User: The target is a bacterial DUF2203 domain-containing protein: MGELIQILQRKRFSLAEAESLLPVIRRITQEAVQDFLILEEKLKRHQHAPDQWKEIEEEIAGVLNHWSEKIFKLGCQPKGIWLVDFDNGKGYYCWRYGDEGIDYFHGYHEGFAGRTAIRR

The binder is a nanobody, starting as: EVQLVESGGGLVQPGGSLRLSCAASGFLVSVLQKAWFRQAPGKEREFVAESFITGLANYGASVVGRFTMSRDDSKNTVYLQMNSLRAEDTAVYYCAAEEFSRGGNYYDYWGQGTLVTVSS

Backbone model:
């Protein structure tokens, strides 16, 4: 019981812990990106059939929700397309698909646009 | 092509409540990250809240605990419930949405704003 409670309450990462998890997060995100690109292409093919846009948008939301569930299970916070935050007790280390590593940080109340580079 | 229209602003007494709405339209607007910003006379635009399709939200330090952002993606509408209003909450409130691109989580689409005045 105590171990399970501690696992369910795990919310803090060092930079090293976040970096060690990044390969899994990158793979999960790449799979979601692939699914998204298929749906984006489908939506483009139907650009003149707006009666079909809502259904395709719902499928896209499904891909995003599925991705976010996997990221949540790792103790991370999925924030935007394709952004993952790692709570470090003072704010978030953040990674977005396409970043080479976990190179940015932002405070709890600054939003993504306020992120700054981590000095190493 | 993304358009955002705010409504619900007005005059309210300190300690009061107000609910702002932002109706969104355009391509893929239902899955875009959306936010509220505000600008008081003579001040820089201030981050208020952002809401992700995942259901997570992030709040500015000056409003956390008092304001709640929510989404109704079936209506392409986001809301800002503002409680315990103070004189310093007086501002024009802007709804914003991200550009759907791989380049970043930046807010490129903006509404024209709705005025909230908190005064005795």
């Amino acid at each position: 019981m105590g171990e399970l409670i501690q696992i369910l309450q795990r919310k803090r990462f060092s930079l090293a812990e976040a970096e060690s998890l990044l390969p899994v997060i990158r793979r999960i995100t790449q799979e979601a990106v692939q699914d998204f690109l298929i749906l984006e292409e489908k939506l483009k093919r139907h650009q003149h059939a707006p009666d079909q846009w809502k259904e395709i948008e719902e499928e896209i939301a499904g891909v995003l929700n599925h991705w976010s569930e996997k990221i949540f299970k790792l103790g991370c916070q999925p924030k935007g397309i394709w952004l993952v935050d790692f709570d470090n007790g003072k704010g978030y280390y953040c990674w977005r698909y396409g970043d080479e590593g976990i190179d940015y940080f932002h405070g709890y109340h600054e939003g993504f646009a306020g992120r700054t580079a981590i000095r190493r | 092509e993304v358009q955002l229209v705010e409504s619900g602003g007005g005059l309210v007494q300190p300690g009061g409540s107000l609910r702002l709405s932002c109706a969104a339209s355009g391509f893929l607007v239902s899955v875009l990250q959306k936010a509220w910003f505000r600008q008081a006379p003579g001040k820089e635009r201030e981050f208020v809240a952002e809401s992700f399709i995942t259901g997570l939200a992030n709040y500015g330090a000056s409003v956390v605990g008092r304001f709640t952002m929510s989404r109704d993606d079936s209506k392409n509408t986001v809301y800002l419930q503002m409680n315990s209003l103070r004189a310093e909450d007086t501002a024009v409130y802007y709804c914003a949405a991200e550009e759907f691109s791989r380049g970043g989580n930046y807010y490129d689409y903006w509404g024209q704003g709705t005025l909230v005045t908190v005064s005795s």

Where does it sit?

Advisor: It spans the target's helices around Leu43 and Leu64, a strand carrying Lys79 and Gly80, and the His109 loop. Numbering is sequential along each chain, not by an antibody scheme. Every structure and outcome here comes from computation, not from measurement. Each round is compared with the parent sequence, the best design so far.

User: Does E50V+F52N do anything to binding at all?

Advisor: Yes, it weakens predicted binding. In the parent's CDR2, Phe52 rests on target Lys79 and Gly80, while Glu50 grazes target Gly111 and Phe112. The variant has no reliable placement. Losing the aromatic ring may matter, but neither swap is isolated.

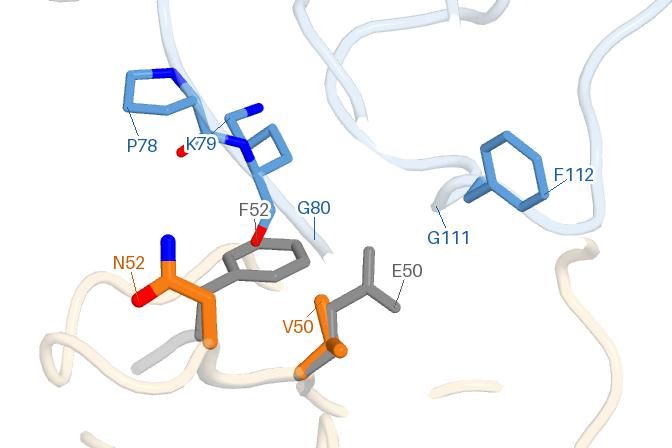
E50V+F52N overlaid on the parent pose near target Lys79 and Phe112, with old side chains gray, new ones orange and target residues blue. In every panel, a dashed line is a polar contact in that particular model; the description keeps to bonds found in a majority of the models.

User: Should N58S+Y59L be considered a gain-of-binding variant?

Advisor: No, it is predicted to lose binding. Binder Asn58 skims target Tyr108 and Gly111, and binder Tyr59 makes a backbone hydrogen bond to target His109. Leucine could keep such a bond, and the uncertain new pose leaves the loss unexplained.

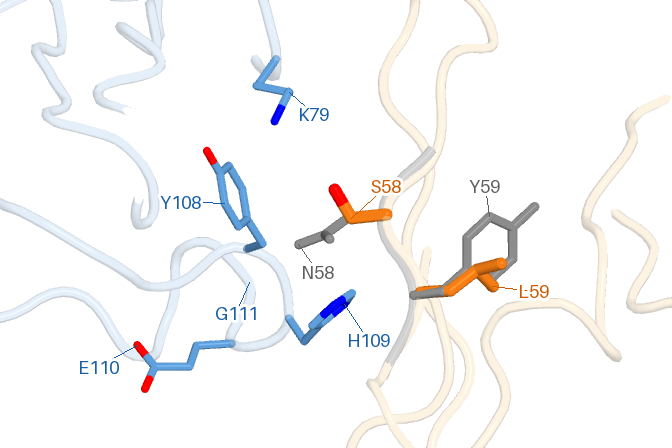
N58S+Y59L overlaid on the parent pose near target Tyr108 and His109.

User: How does N58V affect the thermodynamic favourability of binding?

Advisor: It goes down in the prediction, with no dependable pose. Although binder Asn58 makes only light contact, its polar surroundings may suit a branched hydrophobic side chain poorly.

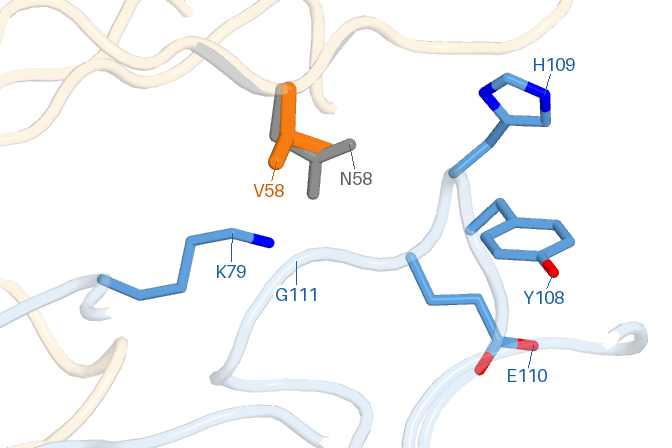
N58V overlaid on the parent pose near target Tyr108 and Gly111.

User: Does Q33H change binding?

Advisor: Yes, it weakens modelled binding. Gln33 in CDR1 just reaches target Lys79 and Gly80. A rigid ring may fit badly there, though the variant's placement is too uncertain to tell.

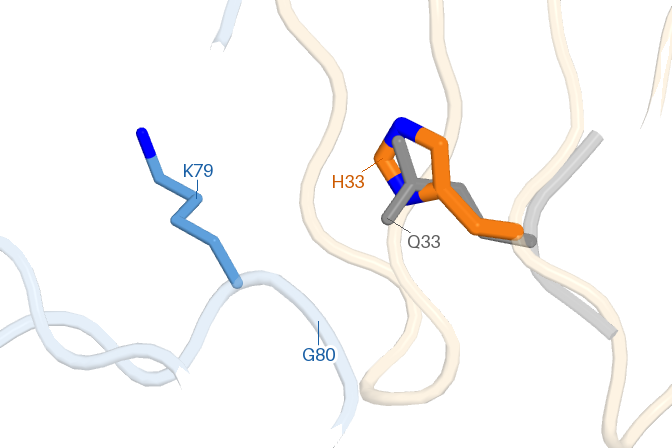
Q33H overlaid on the parent pose near target Lys79 and Gly80.

User: Is F52G+R102K a gain-of-binding variant?

Advisor: No, predicted binding is about neutral, so the parent stays. Binder Gly52 trades ring packing for a backbone hydrogen bond with target Lys79, and binder Lys102 loses arginine's faint contact with target Arg96. The pose shifts, bringing framework Phe47 onto target Glu110 and Gly111, which may compensate.

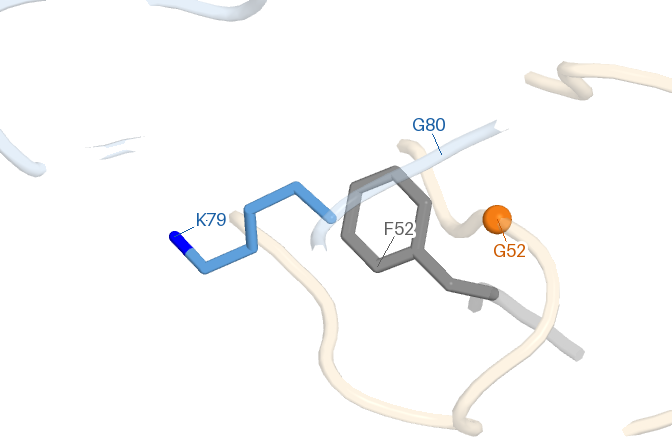
F52G beside target Lys79 and Gly80.

User: What does S30K do to the favourability of binding?

Advisor: It goes up in the model, and S30K joins the parent sequence. Ser30 in CDR1 only brushes target Glu57. In a shifted pose, lysine lies against Glu57, hydrogen-bonds to it through the backbone and forms a salt bridge with target Glu58. A long, positive side chain plausibly suits this acidic patch.

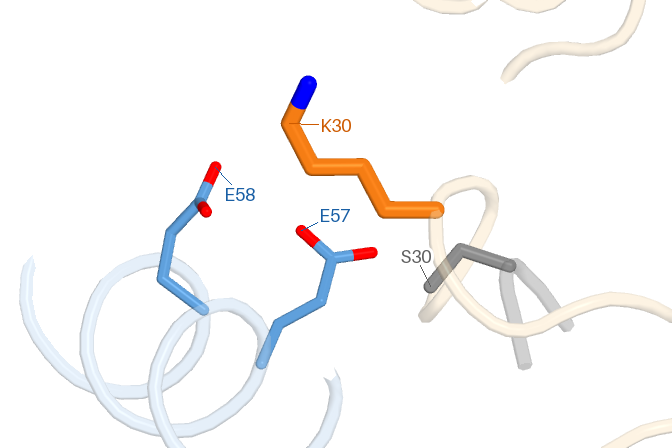
S30K beside target Glu57 and Glu58.

User: Does F52L do anything to binding?

Advisor: Yes, it greatly weakens predicted binding. Binder Phe52 leans on target Lys79, whereas the leucine variant cannot be placed reliably. This parent may depend on the ring's broad surface.

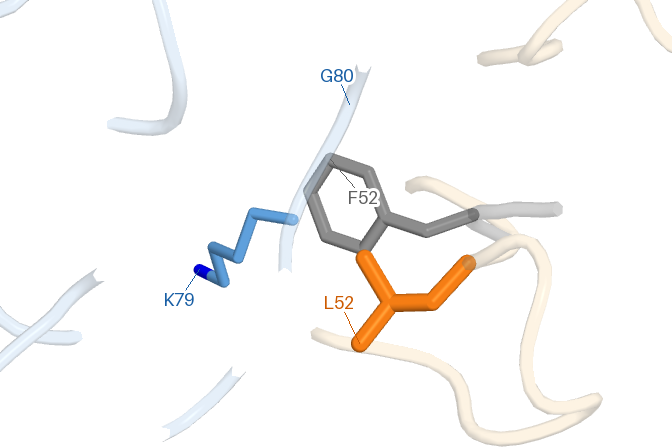
F52L beside target Lys79 and Gly80.

User: Does V29Y+I53F count as a gain?

Advisor: No, computed binding is roughly unchanged, and neither swap is kept. Binder Tyr29 loses valine's backbone hydrogen bond to target Glu57. Binder Phe53 keeps target Leu64 and adds Trp67, Gly80 and Ile81, so gain and loss may cancel.

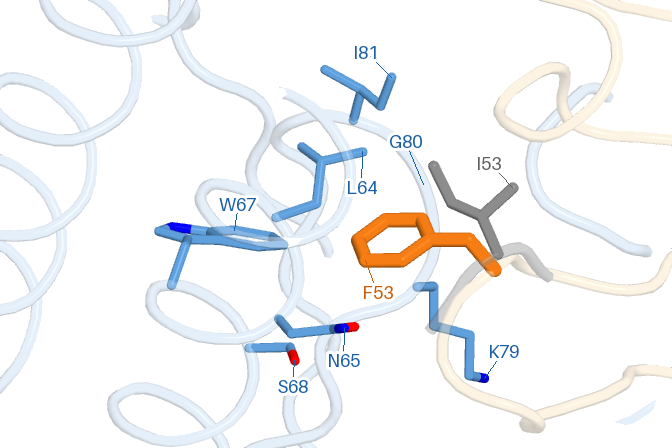
I53F among target Leu64, Trp67 and Ile81.

User: How does favourability respond to F52L+S101T?

Advisor: It falls steeply in the prediction, leaving no trustworthy pose. The parent's Ser101, in CDR3, touches target Gly80 and shares a backbone hydrogen bond with target Ile81. F52L alone already does comparable harm, so threonine's role is unclear.

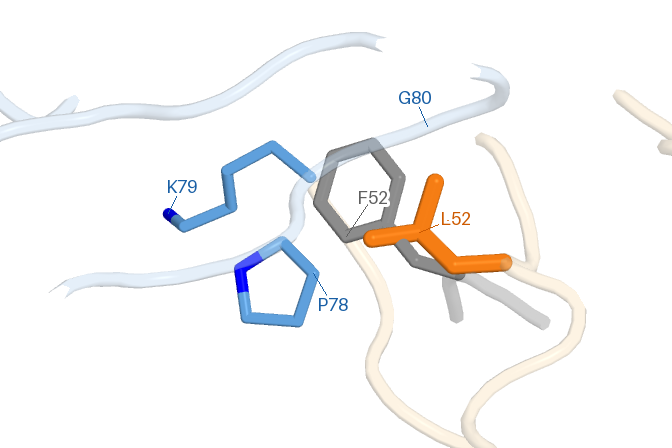
F52L near target Pro78, Lys79 and Gly80.

User: Does V31F+Y106F alter binding?

Advisor: Yes, it strengthens predicted binding, and both swaps carry forward. Binder Val31 meets target Ala61, while phenylalanine spreads across Glu57, Ile60, Ala61 and Leu64. Binder Phe106 grazes target Phe112, where tyrosine has no lasting contact. Fuller coverage of the largely hydrophobic helix face is a plausible cause, though neither swap is tested alone.

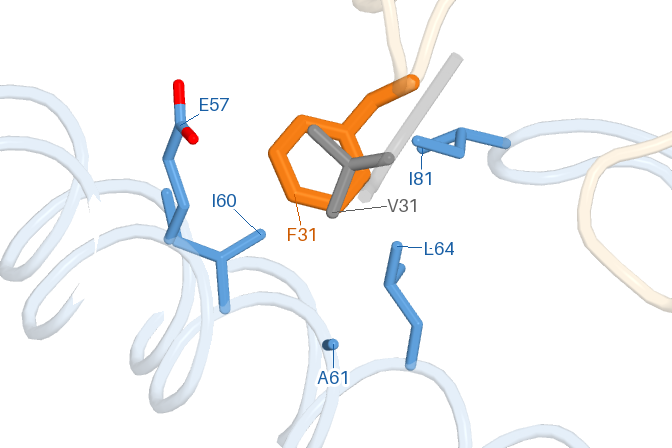
V31F against target Ile60, Ala61 and Leu64.

User: Should F27E+Q33V be considered a gain?

Advisor: No, it is predicted to lose heavily and has no clear pose. Binder Phe27 covers target Leu43 and Lys44, while binder Gln33 skims target Gly80, Leu83 and Phe112. Putting a charge against leucine may be costly, but valine could contribute too.

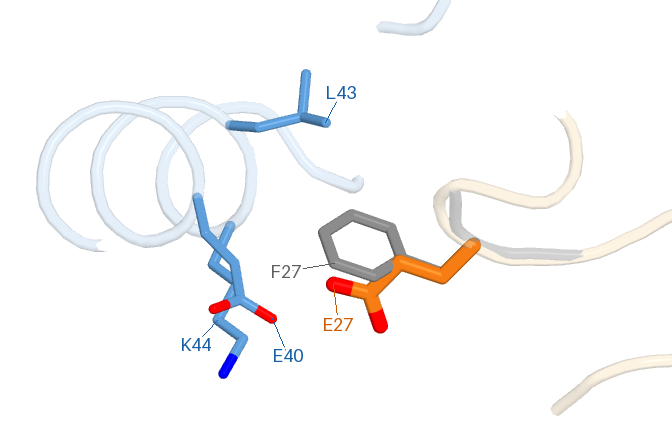
F27E overlaid on the parent pose near target Glu40, Leu43 and Lys44.

User: How does F52L affect favourability in the current parent?

Advisor: It goes up in the model, and the swap is kept. Binder Leu52 retains target Lys79 and exchanges Gly80 for Phe112. Neighbouring binder Ile53 gains target Trp67, Pro78 and a backbone hydrogen bond with Lys79. The same swap is very harmful before V31F+Y106F, so that pair may seat the loop differently.

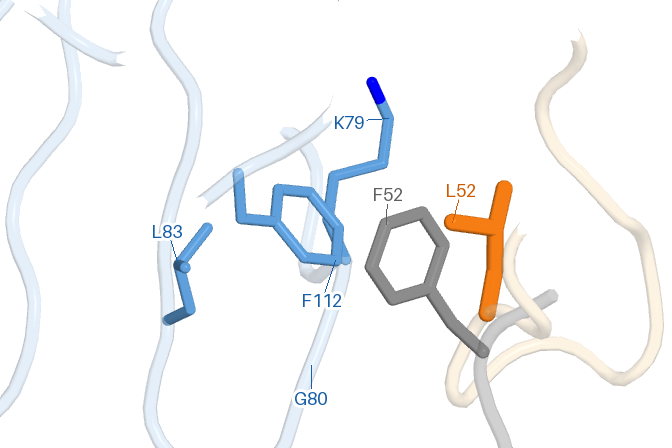
F52L near target Lys79, Leu83 and Phe112.

User: Does Q33P+E99T make any difference?

Advisor: Yes, it weakens computed binding. Binder Pro33 loses glutamine's light contacts with target Lys79 and Phe112, while binder Thr99 grazes target Arg96 as glutamate does. These small changes explain little, though proline may strain the backbone.

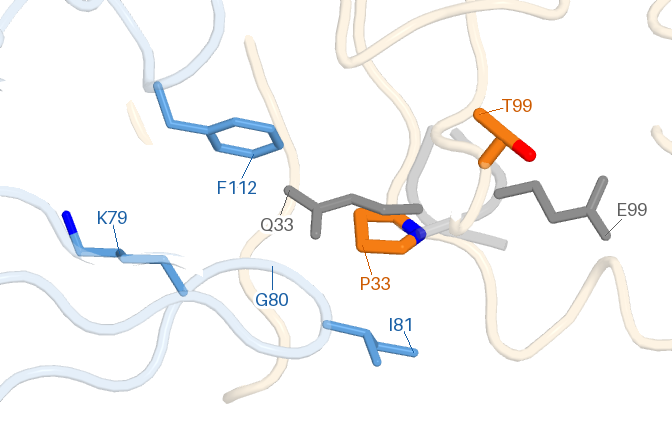
Q33P+E99T with target Lys79, Gly80, Ile81 and Phe112.

User: Is I53V+Y107T a gain-of-binding variant?

Advisor: No, the predicted loss is large. Binder Ile53 touches target Trp67 and the stretch from Pro78 to Ile81, but valine keeps only Gly80. Binder Thr107 also gives up tyrosine's contact with target Ala113. Either loss could matter.

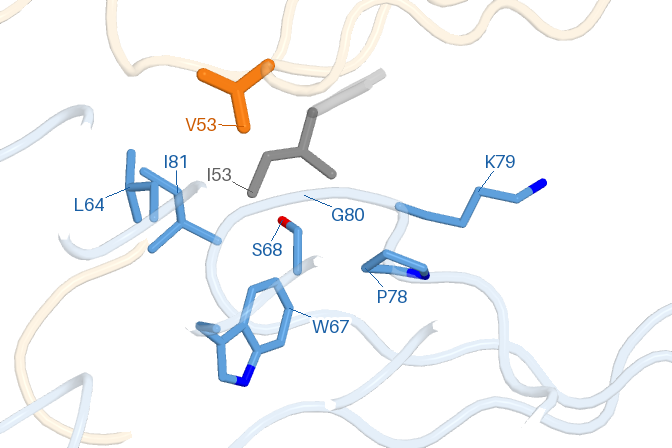
I53V near target Trp67, Pro78 and Gly80.

User: What happens to favourability with Q33D+F106Y?

Advisor: It drops sharply in the prediction. Binder Phe106 now nestles among target Leu83, Arg96, Phe112, Ala113 and Arg115, whereas tyrosine keeps only Arg96 and Phe112. Binder Asp33 no longer reaches target Lys79 or Phe112. The added hydroxyl or charge may suit this partly hydrophobic region poorly.

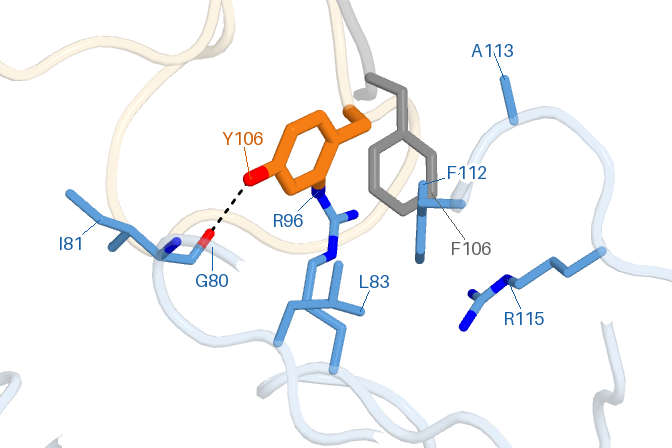
F106Y near target Leu83, Arg96 and Phe112.

User: Does L52F+N58K do anything to binding?

Advisor: Yes, it greatly weakens modelled binding. Unlike the loosely engaged asparagine, binder Lys58 forms a salt bridge with target Asp85, but it also crowds positive target Lys79. Binder Phe52 lies along the strand, the pose shifts, and binder Ile53 loses target Trp67 and Pro78. Charge repulsion and the bulkier ring are both plausible causes.

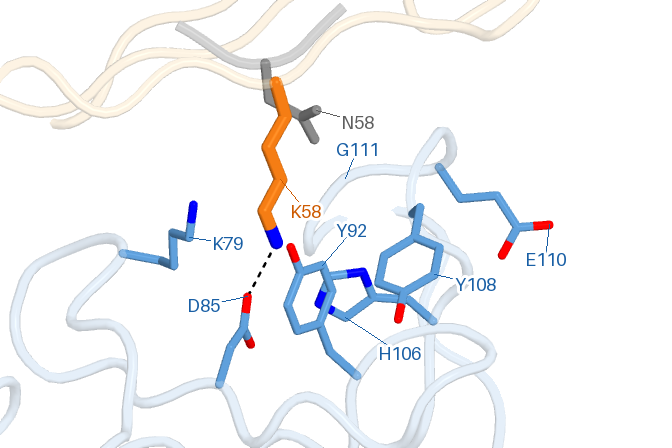
N58K near target Lys79, Asp85 and Tyr92.

User: Does I53V alone count as a gain?

Advisor: No, it is predicted to lose heavily, even without Y107T. Binder Val53 keeps the backbone hydrogen bond with target Lys79 but loses Trp67 and Pro78. Isoleucine's extra carbon appears to supply important reach.

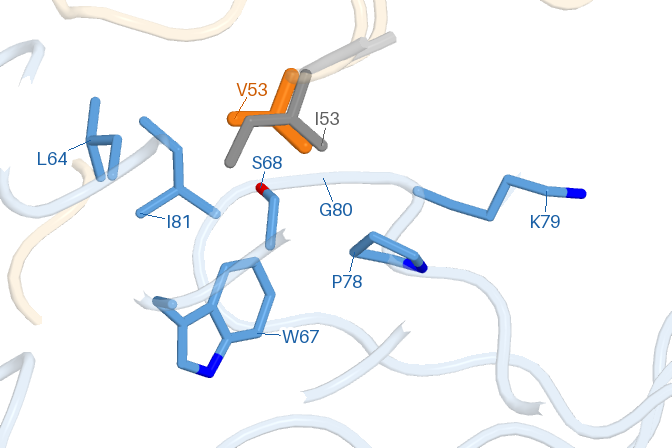
I53V near target Trp67, Pro78 and Lys79.

User: How does N58E+Y107T affect favourability?

Advisor: It goes up in the prediction, and both swaps are kept. Binder Glu58 replaces asparagine's faint loop contacts with a salt bridge to target Lys79. Binder Thr107 leaves target Ala113, which framework Phe37 now touches. Charge pairing is an attractive explanation, but neither swap is isolated.

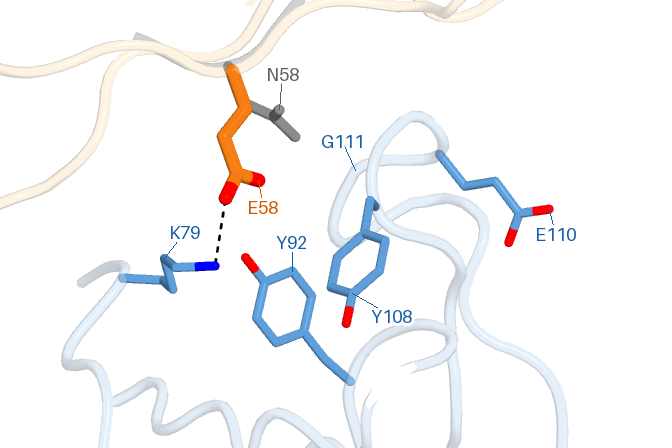
N58E near target Lys79 and Tyr92.

User: Which design is best overall?

Advisor: The one carrying S30K+V31F+F52L+N58E+Y106F+Y107T, with a confidently modelled interface and far better predicted binding than the start: EVQLVESGGGLVQPGGSLRLSCAASGFLVKFLQKAWFRQAPGKEREFVAESLITGLAEYGASVVGRFTMSRDDSKNTVYLQMNSLRAEDTAVYYCAAEEFSRGGNFTDYWGQGTLVTVSS

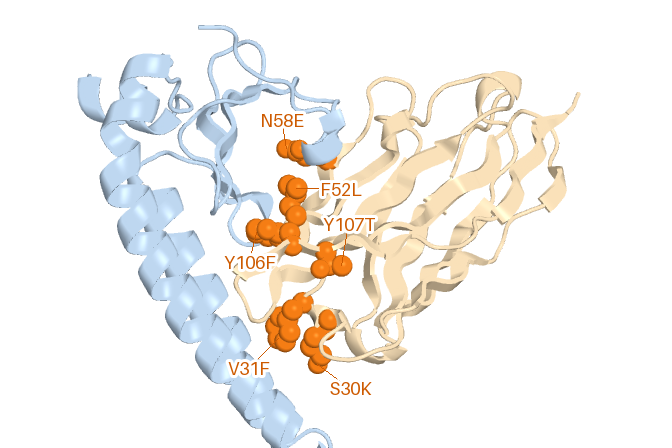
The final complex, with the target pale blue, the binder pale orange and changed side chains as orange spheres.

User: What does this target want from a binder?

Advisor: Along the helices, the predictions favour hydrophobic cover: binder Phe27 on target Leu43, binder Phe31 on target Ile60 and Leu64, and binder Phe100 on target Phe36 and Ile81. At the strand, they favour binder Ile53, which pairs backbones with target Lys79 while reaching Trp67. Leucine suits binder position 52 once the binder has Phe31 and Phe106, the latter ending up against target Ile81 and Arg96.

They also favour complementary charges, with binder Lys30 near target Glu57 and binder Glu58 near target Lys79.

They disfavour valine at binder position 53 or 58 and histidine at 33. Every variant replacing binder Gln33 fares worse, though mostly alongside other swaps. Binder Glu27, Lys58 and a restored Tyr106 are suspect on paired evidence only. As F52L shows, a swap disfavoured in one parent sequence can be favoured in another.